Q: A lysine on a binder loop reaches into a cluster of glutamates on the target, a ferritin family protein from Sarcina. The binder is a 65-residue minibinder.

Target sequence: MKQEVKELLVQYQQGELDGVLVYQALAKLSLDESMKKALLELAADEGRHAGILKKYTNKILTPNDESAKMMEEMYKQYGNKIFERIAEAEEKGEKMYAPFINDIPEAKSMIEDELKHAKIARSFLD

Starting binder: MTEEEFLKNKEEYLKIIKDASGEDIDVFEEVESKDEFLALAFRLLMKGGKNKEALYKLINILMER

This is the structural model for those sequences.
């Protein structure tokens, strides 16, 4: 694995760890039990993705709560309409992980998970 | 923000996104619309992008329209 690819995967690994805290924070703010449960499942998937990436990076990273704090504020300011933006952000995972399909066997399933997350996030708009 | 206002400042916004990603990825050169910029900025904000405060400010600017 090229060093520049490994460095990119480390950045993605950090992102998945921070994403756990984002979805946990949004779940905490949710008053809808079904939505809270779904957001906690998204958080769990982010953690599983971080574990997958760790196998290739061999890095131990610490989740950073800066993203979670900012996303909390976004949710307070914009309400559920942020989930349209979150869905679009999750869909970007396809473009970001697609180059690694030949290097990381799990990349296809991670992309499928991110597209599933986008559908779940959009379900909160109704 | 109008599409005209977005296009006028697009180079500045693209610089913020590129700096936040920490690399010069061709995918950023394909970003043409305000909605695509928002999607990318949200992903970077949520998923370990650098300089999250600049990303947060950019998102608020773009969301005001």
């Amino acid at each position: 694995m090229k060093q520049e690819v490994k460095e990119l995967l480390v950045q993605y690994q950090q992102g998945e760890l921070d994403g756990v805290l984002v979805y946990q924070a949004l779940a905490k703010l949710s008053l809808d039990e079904s939505m809270k449960k779904a957001l906690l499942e998204l958080a769990a998937d982010e953690g599983r993705h971080a574990g997958i990436l760790k196998k290739y990076t061999n890095k131990i990273l610490t989740p950073n709560d800066e993203s979670a704090k900012m996303m909390e504020e976004m949710y307070k300011q914009y309400g559920n309409k942020i989930f349209e933006r979150i869905a679009e952000a999750e869909e970007k995972g396809e473009k970001m992980y697609a180059p690694f399909i030949n290097d990381i066997p799990e990349a296809k399933s991670m992309i499928e998970d991110e597209l599933k997350h986008a559908k779940i996030a959009r379900s909160f708009l109704d | 923000m109008t599409e005209e206002e977005f296009l006028k400042n697009k180079e500045e916004y693209l610089k913020i996104i590129k700096d936040a990603s920490g690399e010069d990825i061709d995918v950023f050169e394909e970003v043409e619309s305000k909605d695509e910029f928002l999607a990318l900025a949200f992903r970077l904000l949520m998923k370990g992008g650098k300089n999250k405060e600049a990303l947060y400010k950019l998102i608020n600017i773009l969301m005001e329209r």

What surrounds that lysine?

A: Every structure and outcome here is computed, and none comes from a binding measurement. The lysine is binder Lys47, between helices 3 and 4. Those helices lie against a target surface that mixes oily residues, such as Met70, Met71 and Met74, with charged ones, such as Arg85 and Lys92. Each mutant is built on and compared with the reference, the best design so far, beginning with the starting binder.

Q: Binder Val27, in helix 2, rests against target Lys95. What does Val27Ile do to binding?

A: Nothing notable; predicted binding holds steady. The slightly larger isoleucine only grazes target Lys95 and Met96, and the swap is not kept.

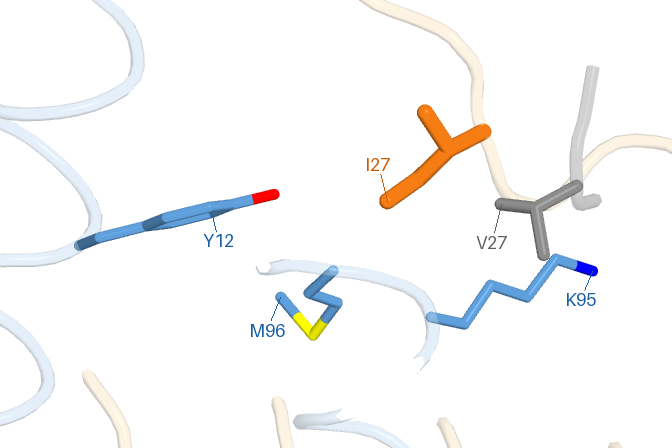
Val27Ile, with the old side chain in gray, the new one in orange, and target Tyr12, Lys95 and Met96 in blue. Here and below, any dashes link polar atoms that lie close in one sampled model; some don't hold up in repeat predictions, and the text doesn't count them.

Q: Take Leu40Asp, Met46Gln and Lys47Arg together. In helix 3, binder Leu40 skims target Lys92 and Met96, and binder Met46 nestles against target Tyr23, Met71 and Ile86. Binder Lys47 touches target Gly15 and forms salt bridges with Glu46, Glu90 and Glu114. Does binding drop?

A: No, it is predicted to hold steady. The aspartate pairs with target Lys92 and the arginine adds target Glu16, while the glutamine loses target Tyr23. New charge pairs may offset lost hydrophobic contact. The reference stays.

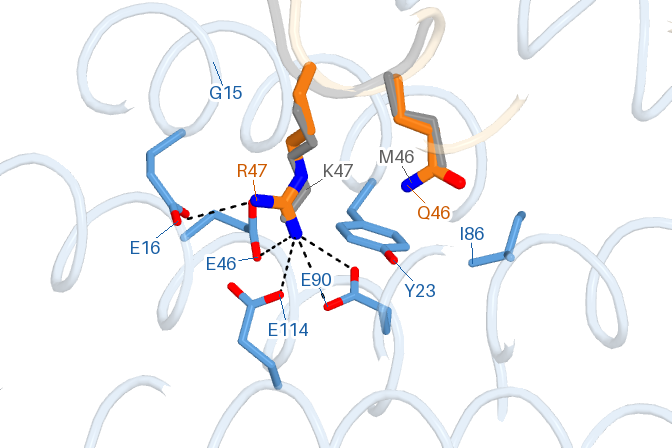
Met46Gln and Lys47Arg with target Glu16, Tyr23, Glu46, Ile86, Glu90 and Glu114.

Q: Is Lys47His, in that same glutamate cluster, a swap that gains affinity?

A: No, computed affinity is unchanged, and lysine stays. Histidine still touches target Gly15 and hydrogen-bonds to Glu46, but the salt bridges go. Perhaps they bring little net benefit, since taking charged groups out of water is costly.

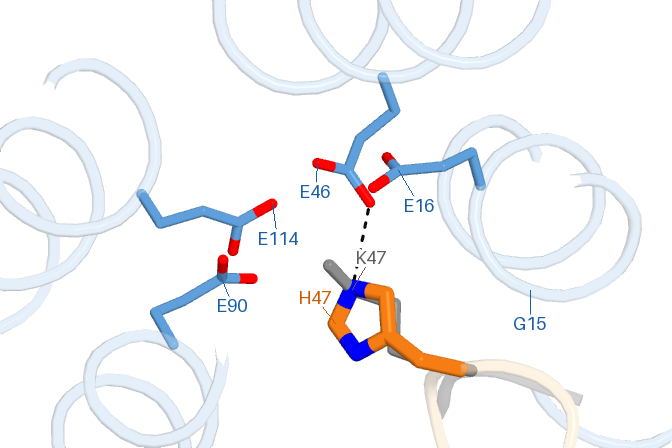
Lys47His with target Gly15, Glu16, Glu46, Glu90 and Glu114.

Q: Binder Arg65 ends the chain and has no lasting contact with the target. Is Arg65Gln an upgrade or a downgrade?

A: Neither; it is a sideways move in predicted binding. Glutamine finds no stable partner on the target either, and is not kept.

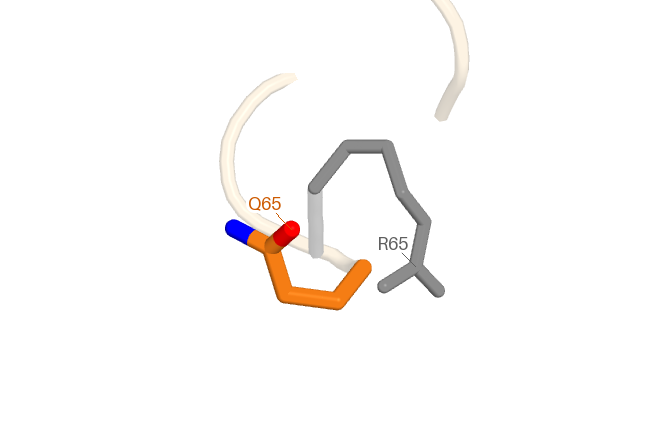
Arg65Gln, with no target residue near enough to draw.

Q: Consider Ala39Tyr, Leu45His and Met46Trp, all in helix 3. Binder Ala39 sits against target Glu88 and Lys92, and binder Met46 against target Tyr23, Met71 and Ile86. Binder Leu45 touches target Met70 and has a backbone hydrogen bond to Ser67. Is this mutant a worse binder than the reference?

A: Yes, it is predicted to bind far worse, and is dropped. The binder shifts, with the tyrosine landing around target Met71 and Ile86 and the tryptophan around target Gly19 and Val22. The backbone bond to target Ser67 is lost. The bulky rings probably do not fit the original arrangement, though no one swap can be blamed.

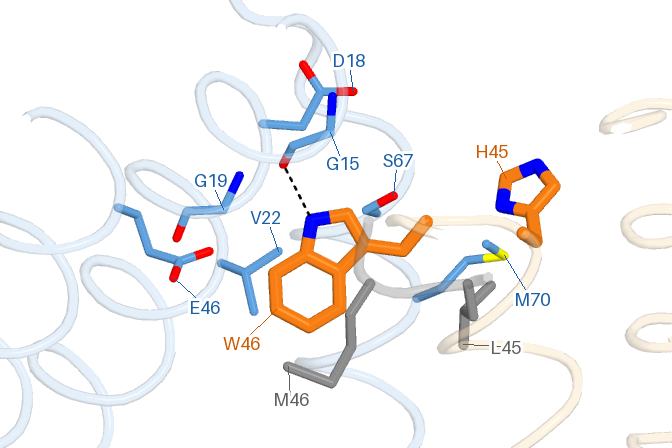
Met46Trp and Leu45His with target Gly15, Gly19, Val22, Ser67 and Met70.

Q: Binder Asp35, in helix 3, forms a salt bridge with target Arg85. What does Asp35Glu do?

A: Modelled binding holds steady. The longer acid keeps the bridge but comes near the like charge of target Glu88, so its extra reach seems to offer nothing. Aspartate stays.

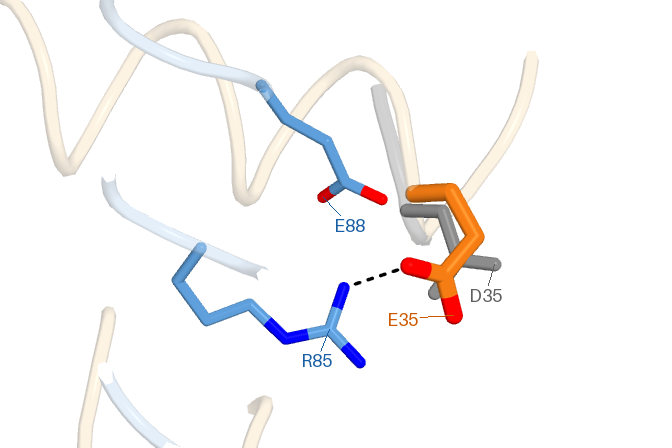
Asp35Glu with target Arg85 and Glu88.

Q: Binder Leu40 only brushes target Lys92 and Met96. Judge Leu40Tyr: does binding drop?

A: No, predicted binding climbs, and this mutant becomes the reference. Tyrosine settles against both residues, and binder Glu36 gains a salt bridge with target Lys92. The broad ring probably covers the methionine and the lysine's hydrocarbon stem better than leucine can.

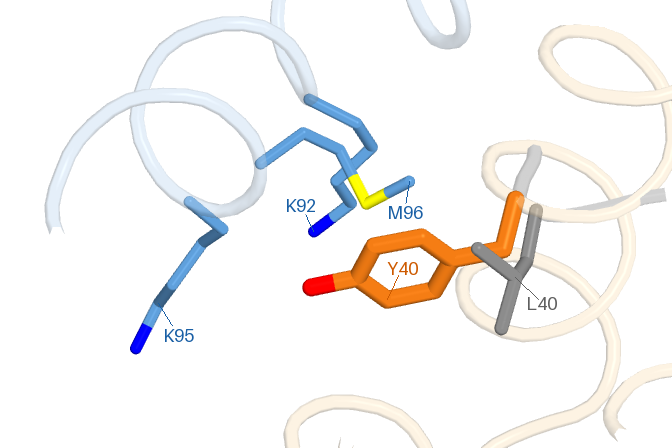
Leu40Tyr with target Lys92, Lys95 and Met96.

Q: Glu36Asp shortens the helix 3 acid now paired with target Lys92. Does it gain affinity?

A: No, it reduces predicted affinity, so glutamate stays. The bridge survives, but binder Leu38 loses contact with target Arg85. Keeping the pair with a shorter side chain may tug on the helix, though the contacts do not settle this.

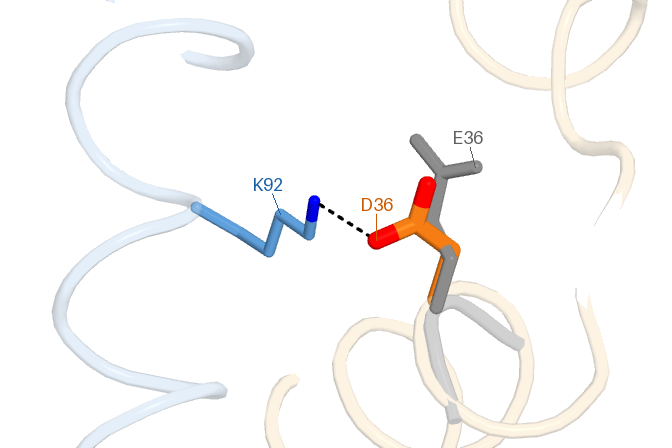
Glu36Asp with target Lys92.

Q: Binder Asn60, in helix 4, now lightly touches target Met74, Gln77 and Tyr78. Is Asn60Gln an upgrade or a downgrade?

A: Neither; computed binding is about level. Glutamine merely grazes target Gln77, and the reference is unchanged.

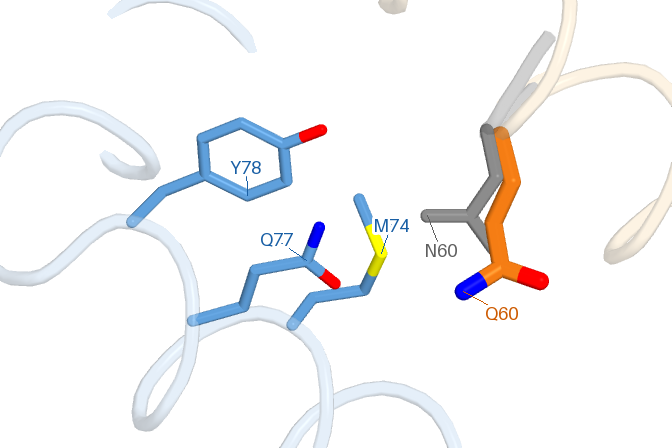
Asn60Gln with target Met74, Gln77 and Tyr78.

Q: Binder Glu53, also in helix 4, just reaches target Met70. Is the binder worse after Glu53Leu?

A: No, it is expected to bind about the same. Leucine makes fuller contact with that methionine, a reasonable hydrophobic match but apparently too minor to matter. It is not carried forward.

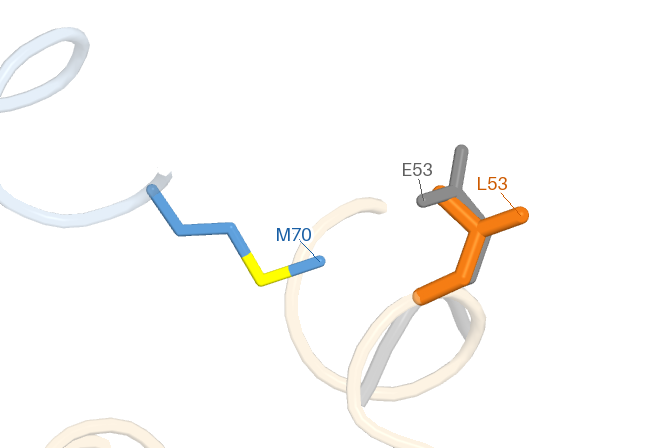
Glu53Leu with target Met70.

Q: Near the end of helix 4, binder Met63 lies against target Met74 and Tyr78. What does Met63Tyr do to binding?

A: It weakens predicted binding, so methionine stays. Tyrosine keeps both neighbours and adds target Arg85, so the contacts do not explain the loss. A flexible chain may fit here more easily than a rigid ring.

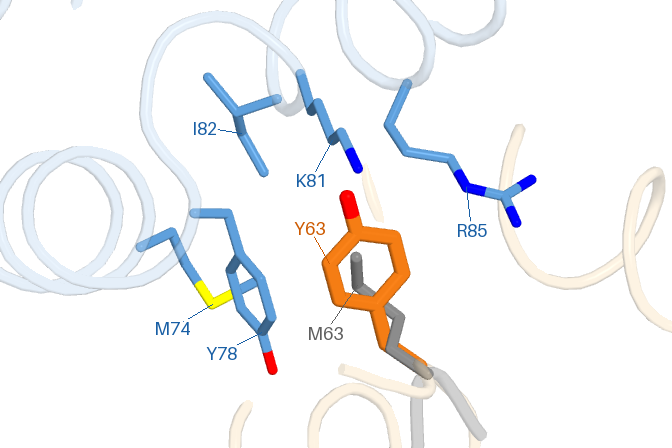
Met63Tyr with target Met74, Tyr78, Lys81, Ile82 and Arg85.

Q: Binder Ala39 tucks against target Glu88 and Lys92. With Ala39Lys, does binding drop?

A: Yes, it drops in the prediction, and alanine stays. Lysine touches the same residues, but binder Tyr40 comes away from target Met96. Added length may crowd the helix, and a positive charge beside target Lys92 may add to the cost.

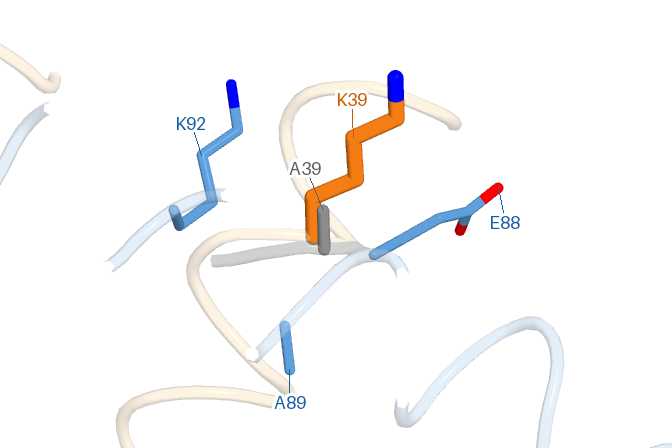
Ala39Lys with target Glu88, Ala89 and Lys92.

Q: Ala39Gln puts an uncharged side chain by those same target residues. Is that a gain in affinity?

A: No, modelled affinity falls, and the swap is dropped. Glutamine adds a hydrogen bond to target Lys92, while binder Glu30 loses its bridge to target Lys95. Since both lysine and glutamine fare worse, as does the mutant containing tyrosine here, size is a likelier problem than charge.

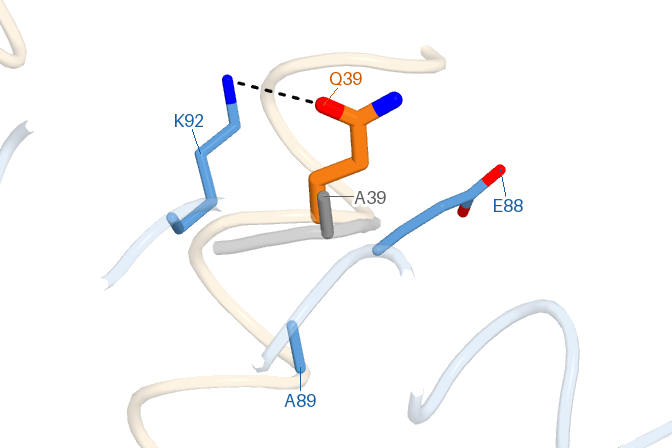
Ala39Gln with target Glu88, Ala89 and Lys92.

Q: Now combine Glu23Gln, Val27Ile and Gly49Ala. In the binder's loops, Glu23 skims target Glu7 and Gln11, while binder Gly49 has no lasting contact. Binder Val27 rests on target Lys95. Upgrade or downgrade?

A: A predicted upgrade, and all three swaps join Tyr40 in the new reference. The glutamine lies against target Leu8, the isoleucine against target Lys95, and the alanine brushes target Gln11. That target glutamine also gains a backbone hydrogen bond from binder Gly48 and contact with binder Lys50. Alanine may steady the loop, and removing a charge near target Glu7 may help. Val27Ile alone is neutral in the starting binder, but the credit here cannot be assigned.

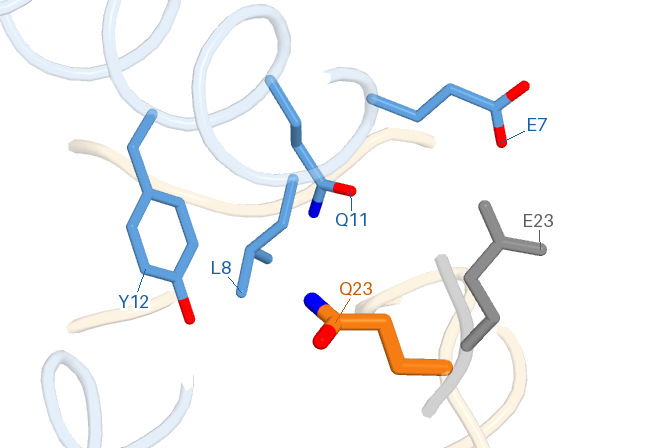
Glu23Gln with target Glu7, Leu8, Gln11 and Tyr12.

Q: Binder Leu14, in helix 1, has no regular target partner. Binder Gln23 meets target Leu8, and binder Tyr40 covers target Lys92, Lys95 and Met96. Is the binder worse after Leu14Ala, Gln23Ile and Tyr40Leu?

A: Yes, it is predicted to bind worse, and the reference stands. The isoleucine spreads over target Leu8, Gln11 and Tyr12, but the new leucine loses target Met96. That fits the earlier benefit of tyrosine, although either other swap could contribute.

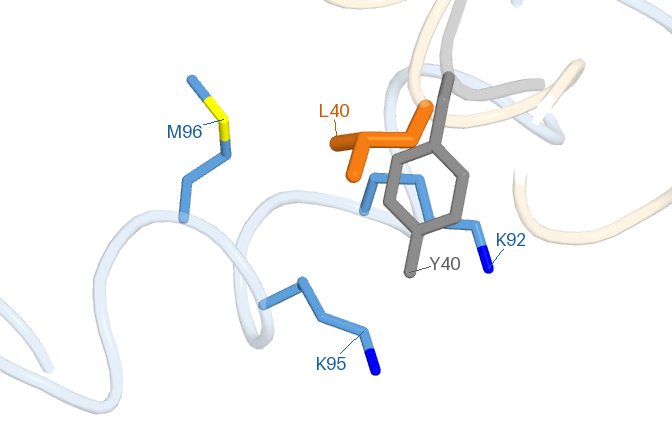
Tyr40Leu with target Lys92, Lys95 and Met96.

Q: What do Ile25Leu, Glu36Asp and Tyr40Phe do together? Binder Ile25, in a loop, makes no persistent target contact, binder Glu36 pairs with target Lys92, and binder Tyr40 covers the same patch as before.

A: Nothing notable; computed binding holds steady, and none is kept. Phenylalanine covers target Lys92, Lys95 and Met96, suggesting that the ring matters more than the hydroxyl. The aspartate keeps its bridge, and the leucine grazes target Tyr12 and Met96. The earlier cost of Glu36Asp may be offset here or depend on its surroundings.

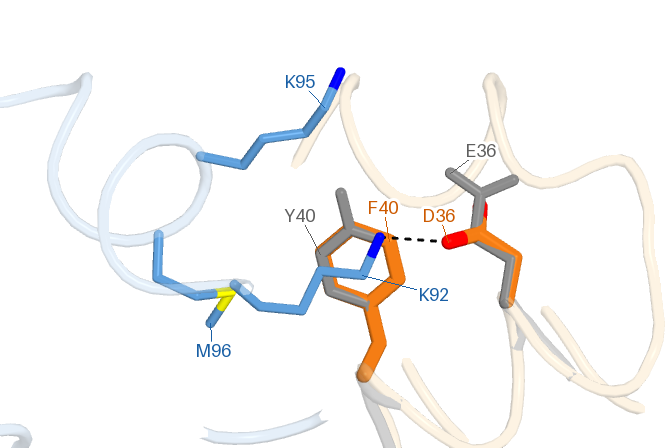
Tyr40Phe and Glu36Asp with target Lys92, Lys95 and Met96.

Q: Binder Tyr56, in helix 4, lies across target Met70, Glu73 and Met74, hydrogen-bonding to Glu73 and the backbone of Met70. Judge Tyr56Gln: does binding drop?

A: Yes, predicted binding drops steeply, so tyrosine stays. Glutamine retains only a contact with target Met70, and more distant interactions also go, including the bond from binder Gly48 to target Gln11. Tyrosine seems to anchor this helix, offering a flat face to the methionines and a hydroxyl to polar partners.

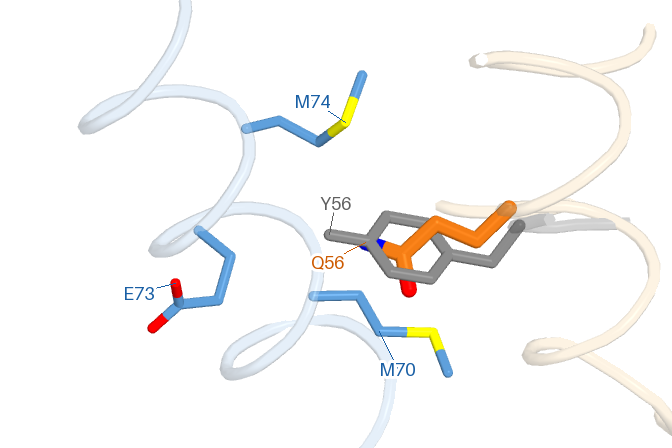
Tyr56Gln with target Met70, Glu73 and Met74.

Q: Take Arg43Ala, Leu45Tyr and Ala49Lys. Binder Arg43, in helix 3, touches target Ala89, Lys92 and Met96, hydrogen-bonds to Tyr97 and the Ala89 backbone, and pairs with Glu114. Binder Leu45 meets target Ser67 and Met70, and binder Ala49 brushes target Gln11. Does this mutant gain affinity?

A: No, predicted affinity is greatly reduced, and it is dropped. Alanine loses the arginine's hydrogen bonds and salt bridge. The tyrosine still touches target Ser67 and Met70 but lacks leucine's backbone bond, and the lysine hydrogen-bonds to target Gln11. Losing the arginine is a plausible cause, but both mutants with a ring at binder position 45 fare far worse, so that may matter too.

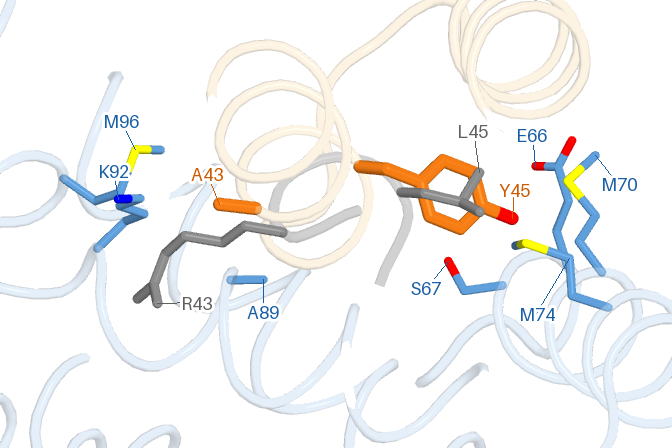
Arg43Ala and Leu45Tyr with target Ser67, Met70, Ala89, Lys92 and Met96.

Q: In the current reference, binder Asn60 only skims target Met74 and Gln77. Is Asn60Gln an upgrade or a downgrade in this setting?

A: Neither; the prediction is again a sideways move. Glutamine holds no lasting contact with the target, and asparagine stays.

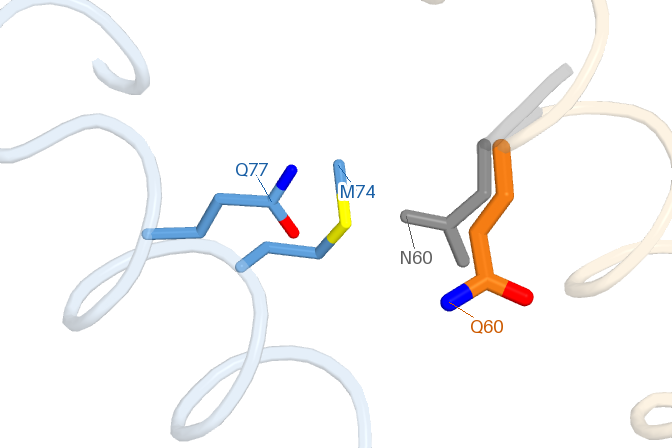
Asn60Gln with target Met74 and Gln77.

Q: Which design comes out best overall?

A: The one carrying Glu23Gln, Val27Ile, Leu40Tyr and Gly49Ala. It is predicted to bind far better than the starting binder, and its interface is modelled with confidence.

Final binder: MTEEEFLKNKEEYLKIIKDASGQDIDIFEEVESKDEFLAYAFRLLMKGAKNKEALYKLINILMER

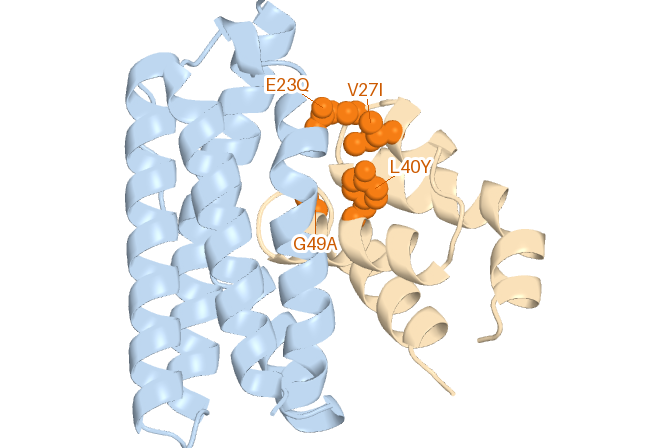
The whole final complex, with the target in pale blue, the binder in pale orange and the side chains that differ from the start as orange spheres.

Q: What does this target want from a binder?

A: The predictions favor aromatic rings at two binder positions: Tyr56 across target Met70, Glu73 and Met74, and Tyr40, or possibly phenylalanine, over target Lys92, Lys95 and Met96. They also favor a small Ala39, a flexible Met63, and binder Glu36 opposite target Lys92. Binder Gln23, Ile27 and Ala49 are favored as a set.

Binder Phe42, Arg43, Leu45, Met46 and Lys52 also carry the modelled interface, supplying hydrophobic surface for the target's methionines and positive charge for its acids, though none is swapped alone. Binder Lys47 tolerates histidine despite its salt bridges, and the swaps at binder positions 35, 53, 60 and 65 make little predicted difference.

The predictions argue against enlarging binder Ala39, giving up the ring at 40 or 56, or placing tyrosine at 63. They also disfavor loading helix 3 with bulky rings at 39, 45 and 46 together, or removing Arg43 while enlarging Leu45.